# Designing a minibinder for a GreA/GreB domain protein

The target is the transcription elongation factor GreA/GreB C-terminal domain-containing protein from Candidatus Omnitrophota.

Target sequence: MCIIKKSDYRRIKELIIGYEAGSFPDRQTKKRILFLKEKLNKAKKVDDASLGLVDIVYLNSAVRFKNISTAEEKEYLFVIPKIECKELGRVSVLSNLGIALLGHKKGDTVEVKEFDGSKYSVQILKIQPTSELWIKRLEQYI

Starting binder sequence: MIEEFARRAREVIEAHKKAGASEEDIEYLEEALEYIEAGELGAPALIRLYNALELAKNRGIDAKELKKLADDIFDYIEN

Backbone model:
Amino acid sequence: MCIIKKSDYRRIKELIIGYEAGSFPDRQTKKRILFLKEKLNKAKKVDDASLGLVDIVYLNSAVRFKNISTAEEKEYLFVIPKIECKELGRVSVLSNLGIALLGHKKGDTVEVKEFDGSKYSVQILKIQPTSELWIKRLEQYI
Amino acid sequence: MIEEFARRAREVIEAHKKAGASEEDIEYLEEALEYIEAGELGAPALIRLYNALELAKNRGIDAKELKKLADDIFDYIEN
């Protein structure tokens, strides 16, 4: 079951509205957004305060994970698209990986489906908070 | 620059240990040092430095050098 903070739910819906209103997204982006909408609709929405004991992936969390097939471990900060920079370890929450991991718990094995039909599984190893100071600096720095 | 950032990180770790920083603060700093020594100055290093900065501030530990280090690394990679 997927759990999403109410604040993340609101912010991600705003991002989706922006994509649908202003952009002319390609077919791949349209499919990702449809999958994300279904995920958000089915997810349990919780007040932000009720997450104190649950270690889930949320917007602006840093997630360490292992690709099950290759055993490769990576860590990414999952951010709004505006500040994505994969080379510096920041990945969009609207990417295939970000959508797949959102709302999952530490220890979960999650399947990531690529647009070309290929798929792989990752195991969530660690979820870390991030400083609001740094996130706000990134979002304003652009 | 990598070695200079690593040297500064090692000095911060020693200063915060002496000042009584929490185990969690030190773990963040030591993990950040590992990324810095590997030349990985992006989000994994910065997350840990800024998290440690918040912990140090919450405990009233002088974190001026930690803040400067984190900001200098941020400026280096984003410029």

All structures and binding changes described here are computed predictions, not laboratory measurements.

## Around the target's W134

The binder's L46, on helix 3, rests against the target's W134. Is L46M predicted to weaken or strengthen binding?

Prediction: It strengthens binding, and the swap is carried forward. M46 still meets W134, while the binder's P44 and Y50 gain contacts with the target's E75 and S131, respectively. Flexible, unbranched methionine may let the helix settle more comfortably against the tryptophan ring.

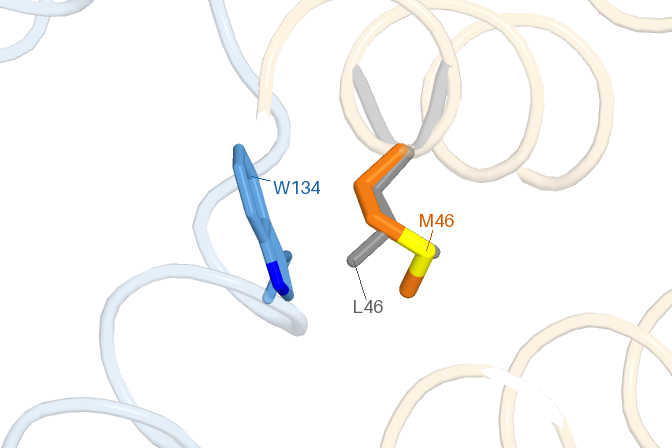
L46M is shown with the old side chain in gray, the new one in orange and the target's W134 in blue. Here and below, any dashes link polar atoms that lie close in one sampled model; a bond that most other predictions lack is treated as absent in the text.

The binder's M46 touches the target's W134, and F74, on binder helix 4, lies against the target's W134, R137, L138 and Y141. Claim: M46K+F74M is a better predicted binder than the best design so far. Agree or disagree?

Prediction: Disagree; it binds far worse, with no reliable bound arrangement, and is dropped. Partly burying a charged lysine could be costly, but this variant does not separate the two swaps.

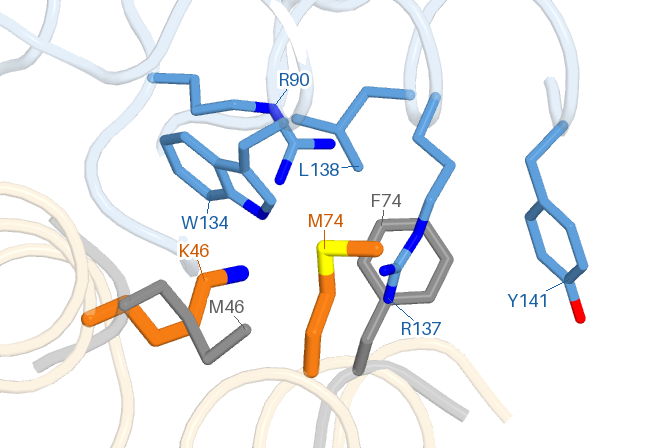
M46K+F74M is shown with the target's R90, W134, R137, L138 and Y141.

## The binder's periphery and helix 3 face

E65, on binder helix 4, has no steady contact with the target. With E65K, does the modelled binder become less sticky?

Prediction: Yes, far less sticky, so E65 stays. The variant cannot be placed confidently on the target, and direct contacts do not explain why.

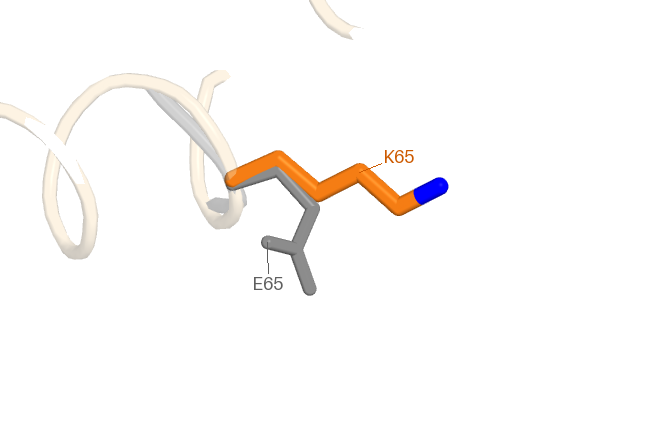
E65K is laid onto the earlier design's pose, with no target residue close enough to draw.

On helix 3, the binder's A43 touches the target's G89 and shares a backbone hydrogen bond with its L88. The binder's Y50 lies against the target's S131 and W134 and hydrogen-bonds to its R137. Would you expect A43M+Y50F to damage the interface?

Prediction: Yes, binding likely suffers, and neither swap is kept. M43 retains the backbone bond and reaches the target's E75, Y76, L77, G89 and W134. F50 meets the target's L133 and W134 but has no hydroxyl to offer R137. That lost bond, or crowding by methionine, may outweigh the added contacts.

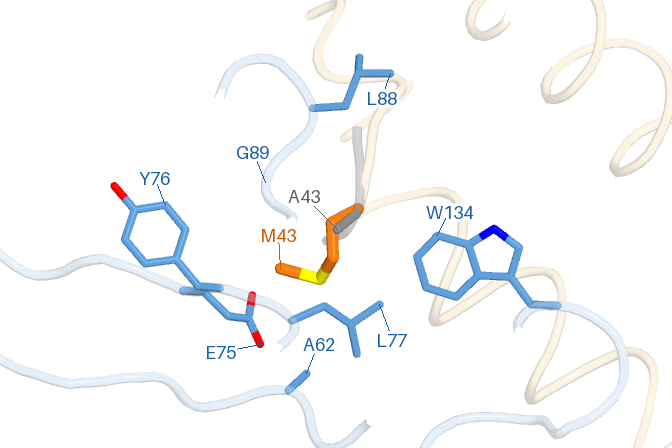
A43M is shown with target residues including E75, Y76, L77, L88, G89 and W134.

R59, on binder helix 3, makes no lasting target contact. Is the R59E variant predicted to bind less or more avidly than the best design so far?

Prediction: About equally avidly, and R59 stays. Glutamate does not engage the target either, which probably explains why this charge reversal matters little.

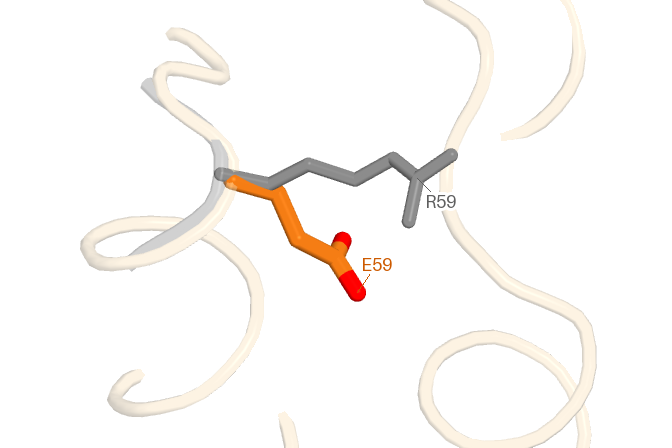
R59E is shown with no target residue near enough to draw.

## The patch around the target's A62, T130 and W134

The binder's I47, on helix 3, nestles against the target's A62, T130 and W134. Does I47E weaken or strengthen computed binding?

Prediction: It weakens binding greatly, leaving no dependable model of the complex, and is discarded. A carboxylate here would probably have to shed water without finding a partner that repays the cost.

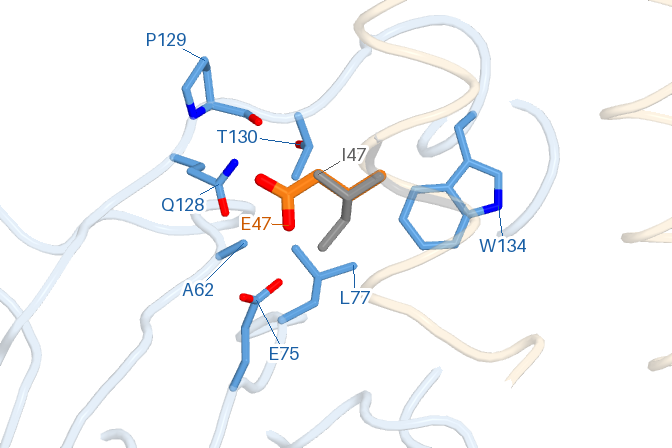
I47E is laid onto the earlier pose among target residues including A62, E75, T130 and W134.

I47 occupies that same patch, while E54, further along binder helix 3, leans on the target's S131 and hydrogen-bonds to it. Claim: I47L+E54D improves predicted binding over the best design so far. Agree or disagree?

Prediction: Agree, it binds better, and both swaps are carried forward. L47 keeps isoleucine's contacts and adds the target's Q128. The shorter D54 preserves the hydrogen bond, although neither it nor the binder's Y50 now presses against S131. Leucine may fit the patch better, but either swap could be responsible.

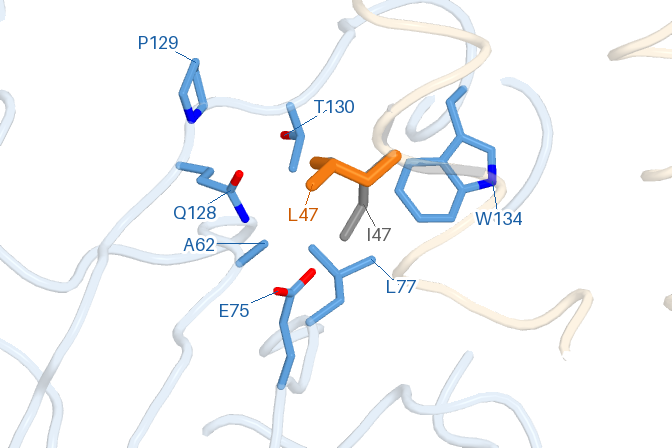
I47L is shown with target residues including A62, Q128, T130 and W134.

The binder's M46 lies against the target's W134. With M46I, is the binder expected to become less sticky?

Prediction: Yes, less sticky, so methionine stays. I46 still touches W134, and the binder's E78 gains a backbone hydrogen bond with the target's Y141, but the binder's L47 loses the target's Q128. Isoleucine, like the original leucine, is branched and may adapt less readily to the ring.

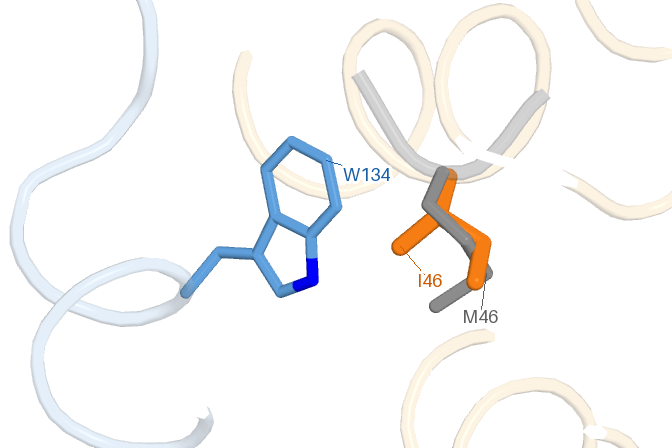
M46I is shown beside the target's W134.

## The target's C-terminal helix and its surroundings

N51, on binder helix 3, hydrogen-bonds to the target's backbone at P129 and S131. The binder's F74 sits against the target's W134, R137, L138 and Y141. Would you expect N51H+F74M to bind less or more avidly than the best design so far?

Prediction: About equally avidly, and the pair is not adopted. H51 and the binder's Y28 now touch P129, while M74 reaches only R137 and L138. The binder's L47 also loses the target's A62 and T130. The new packing may offset these losses. Since M74 is tolerated here, lysine becomes the likelier culprit in M46K+F74M.

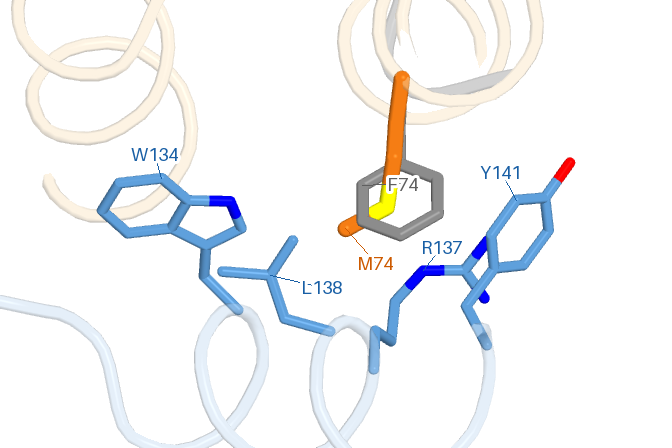
F74M is shown with the target's W134, R137, L138 and Y141.

P44, early in binder helix 3, touches the target's E75, and the binder's F74 spans the target helix from W134 to Y141. Is P44I+F74H predicted to weaken or strengthen binding?

Prediction: It weakens binding sharply, yields no trustworthy placement and is set aside. Histidine may be too polar for phenylalanine's site, or losing the rigid proline may alter the start of helix 3. Their effects cannot be told apart here.

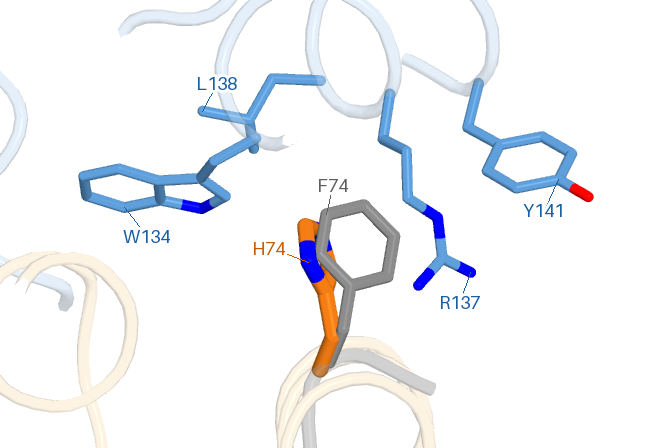
F74H is laid onto the earlier pose beside the target's W134, R137, L138 and Y141.

The ring of the binder's F74 lies among the target's W134, R137, L138 and Y141. Claim: F74R alone makes a better predicted binder than the best design so far. Agree or disagree?

Prediction: Disagree; it binds far worse, its position on the target is uncertain, and F74 stays. Arginine would bring a positive charge into a largely nonpolar site beside the already positive R137, which is probably unfavorable in both respects.

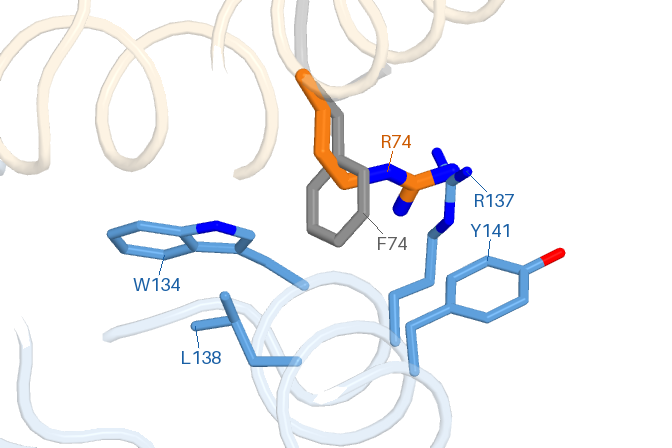
F74R is overlaid on the earlier pose with the target's W134, R137, L138 and Y141.

## The strands around the target's E75

R48, on binder helix 3, forms a salt bridge with the target's E75 but also sits near the target's positive R64. With R48M, does the modelled binder become less sticky?

Prediction: Yes, much less sticky, with no convincing bound structure, so R48 is retained. Neutral methionine would remove both attraction and repulsion, and the result suggests that the salt bridge is worth more than the nearby like charge costs.

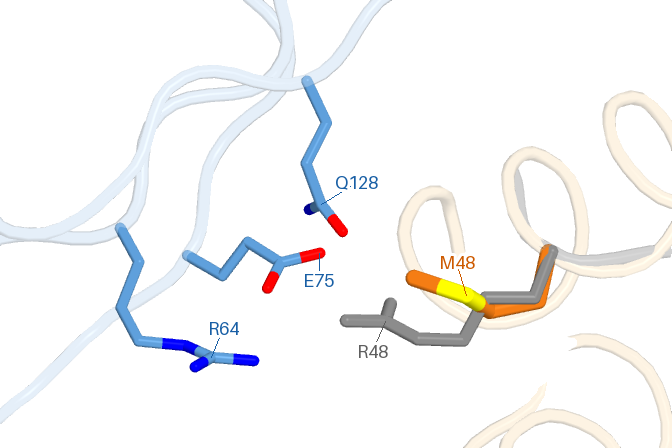
R48M is laid onto the earlier pose near the target's R64, E75 and Q128.

The binder's L47 contacts the target's A62, Q128, T130 and W134. Would you expect L47F to damage the interface?

Prediction: No, it likely benefits binding, and the swap is carried forward. F47 keeps those contacts and extends to the target's E75, while the binder's E78 gains contact with the target's L138. The larger ring probably fills the patch more fully than leucine or isoleucine, without glutamate's charge penalty.

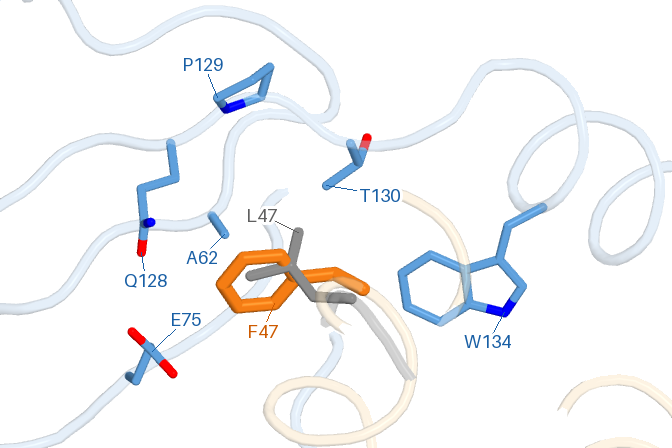
L47F is shown with the target's A62, E75, Q128, P129, T130 and W134.

## The target helix and neighboring loops

The binder's P44 rests on the target's E75, and the binder's F74 on the target's W134, R137, L138 and Y141. Is P44D+F74Y predicted to bind less or more avidly than the best design so far?

Prediction: Far less avidly; no reliable complex emerges, and the pair is dropped. Aspartate could repel E75, or tyrosine's hydroxyl could fit poorly against the target helix. Both variants that replace P44 also change F74, so proline's own importance remains unresolved.

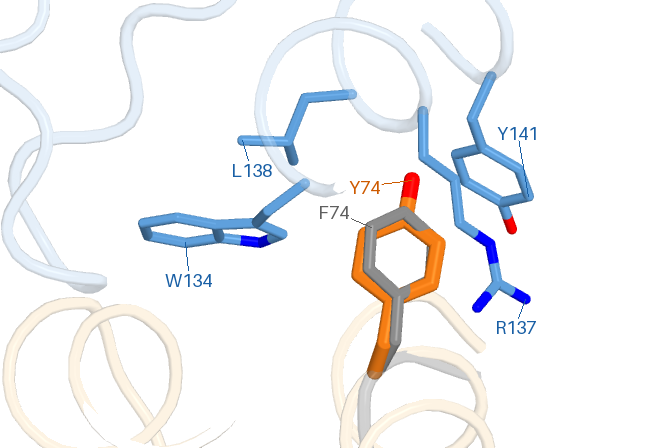
F74Y is laid onto the earlier pose beside the target's W134, R137, L138 and Y141.

The binder's M46 meets the target's W134, and the binder's N51 bonds to the target's backbone at P129 and S131. Does M46L+N51S weaken or strengthen computed binding?

Prediction: It weakens binding greatly and is not kept. L46 still touches W134, but S51 only grazes P129 and S131. The binder's A43 gains W134, while its F47 and E78 lose the target's E75 and L138, respectively. Serine seems too short to supply asparagine's bonds or histidine's packing, and restoring leucine undoes an earlier gain, so both swaps may contribute.

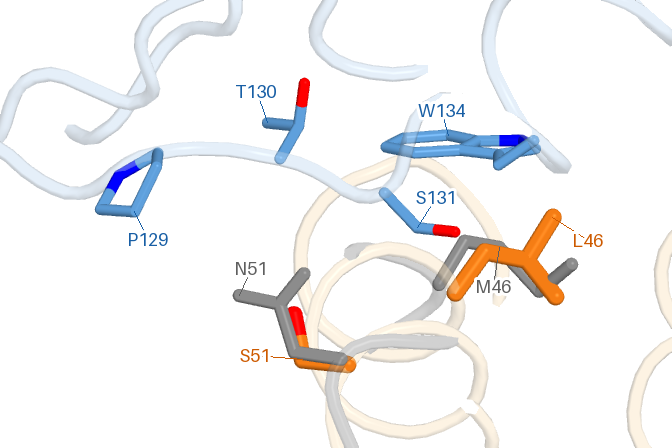
M46L+N51S is shown with the target's P129, T130, S131 and W134.

G42, in a binder loop, only brushes the target's L88. E78, on binder helix 4, forms a salt bridge with the target's R90 and lies against its L138 and Y141. Claim: G42Y+E78N is a better predicted binder than the best design so far. Agree or disagree?

Prediction: Disagree; it binds far worse and is discarded. Y42 settles against L88, and N78 touches Y141 and makes a backbone hydrogen bond with it. The salt bridge and the L138 contact disappear, which may explain the decline, although replacing glycine could also strain the loop.

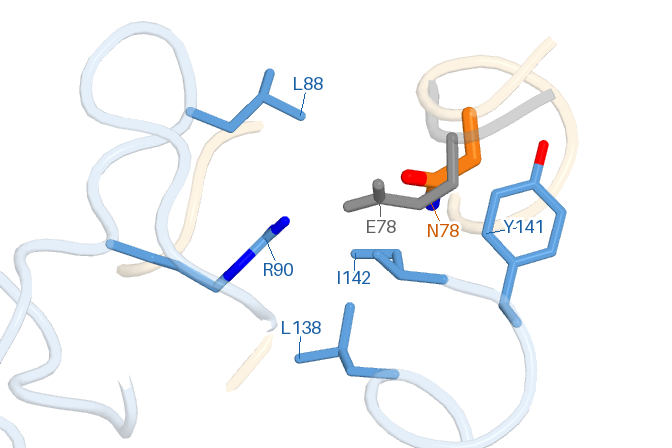
E78N is shown with the target's L88, R90, L138, Y141 and I142.

## The whole interface

The best design overall carries L46M+I47F+E54D and is predicted to bind far better than the start, with a confidently modelled interface.

Final binder sequence: MIEEFARRAREVIEAHKKAGASEEDIEYLEEALEYIEAGELGAPAMFRLYNALDLAKNRGIDAKELKKLADDIFDYIEN

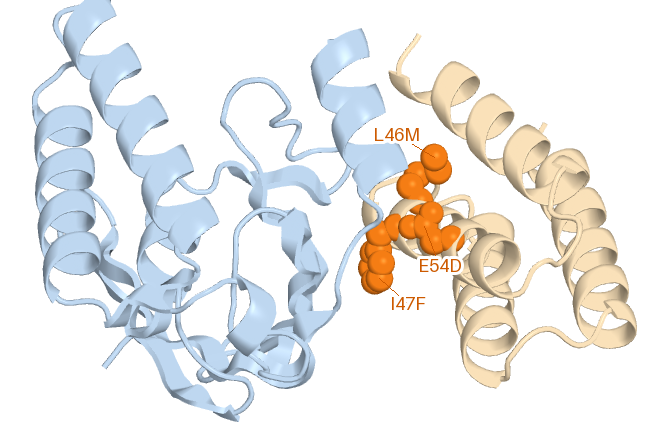
The final complex shows the target in pale blue and the binder in pale orange, with side chains that differ from the start as orange spheres.

The predictions favor a nonpolar core around the target's W134: flexible methionine at binder position 46, a large phenylalanine at 47, and phenylalanine at 74, where methionine is tolerated alongside N51H.

Around that core, they favor keeping the binder's polar links: salt bridges from R48 to the target's E75 and from E78 to its R90, and hydrogen bonds from Y50 to its R137, N51 to its backbone and D54 to its S131. Of these, only R48 is tested alone. The best design also retains the small A43, and the untested D71 and D75, which pair with the target's R137.

The predictions argue against charge in the core, most clearly at binder positions 47 and 74, against branched side chains at 46, and against giving up polar links for extra bulk. They also disfavor E65K, so a position without target contacts is not automatically safe to change.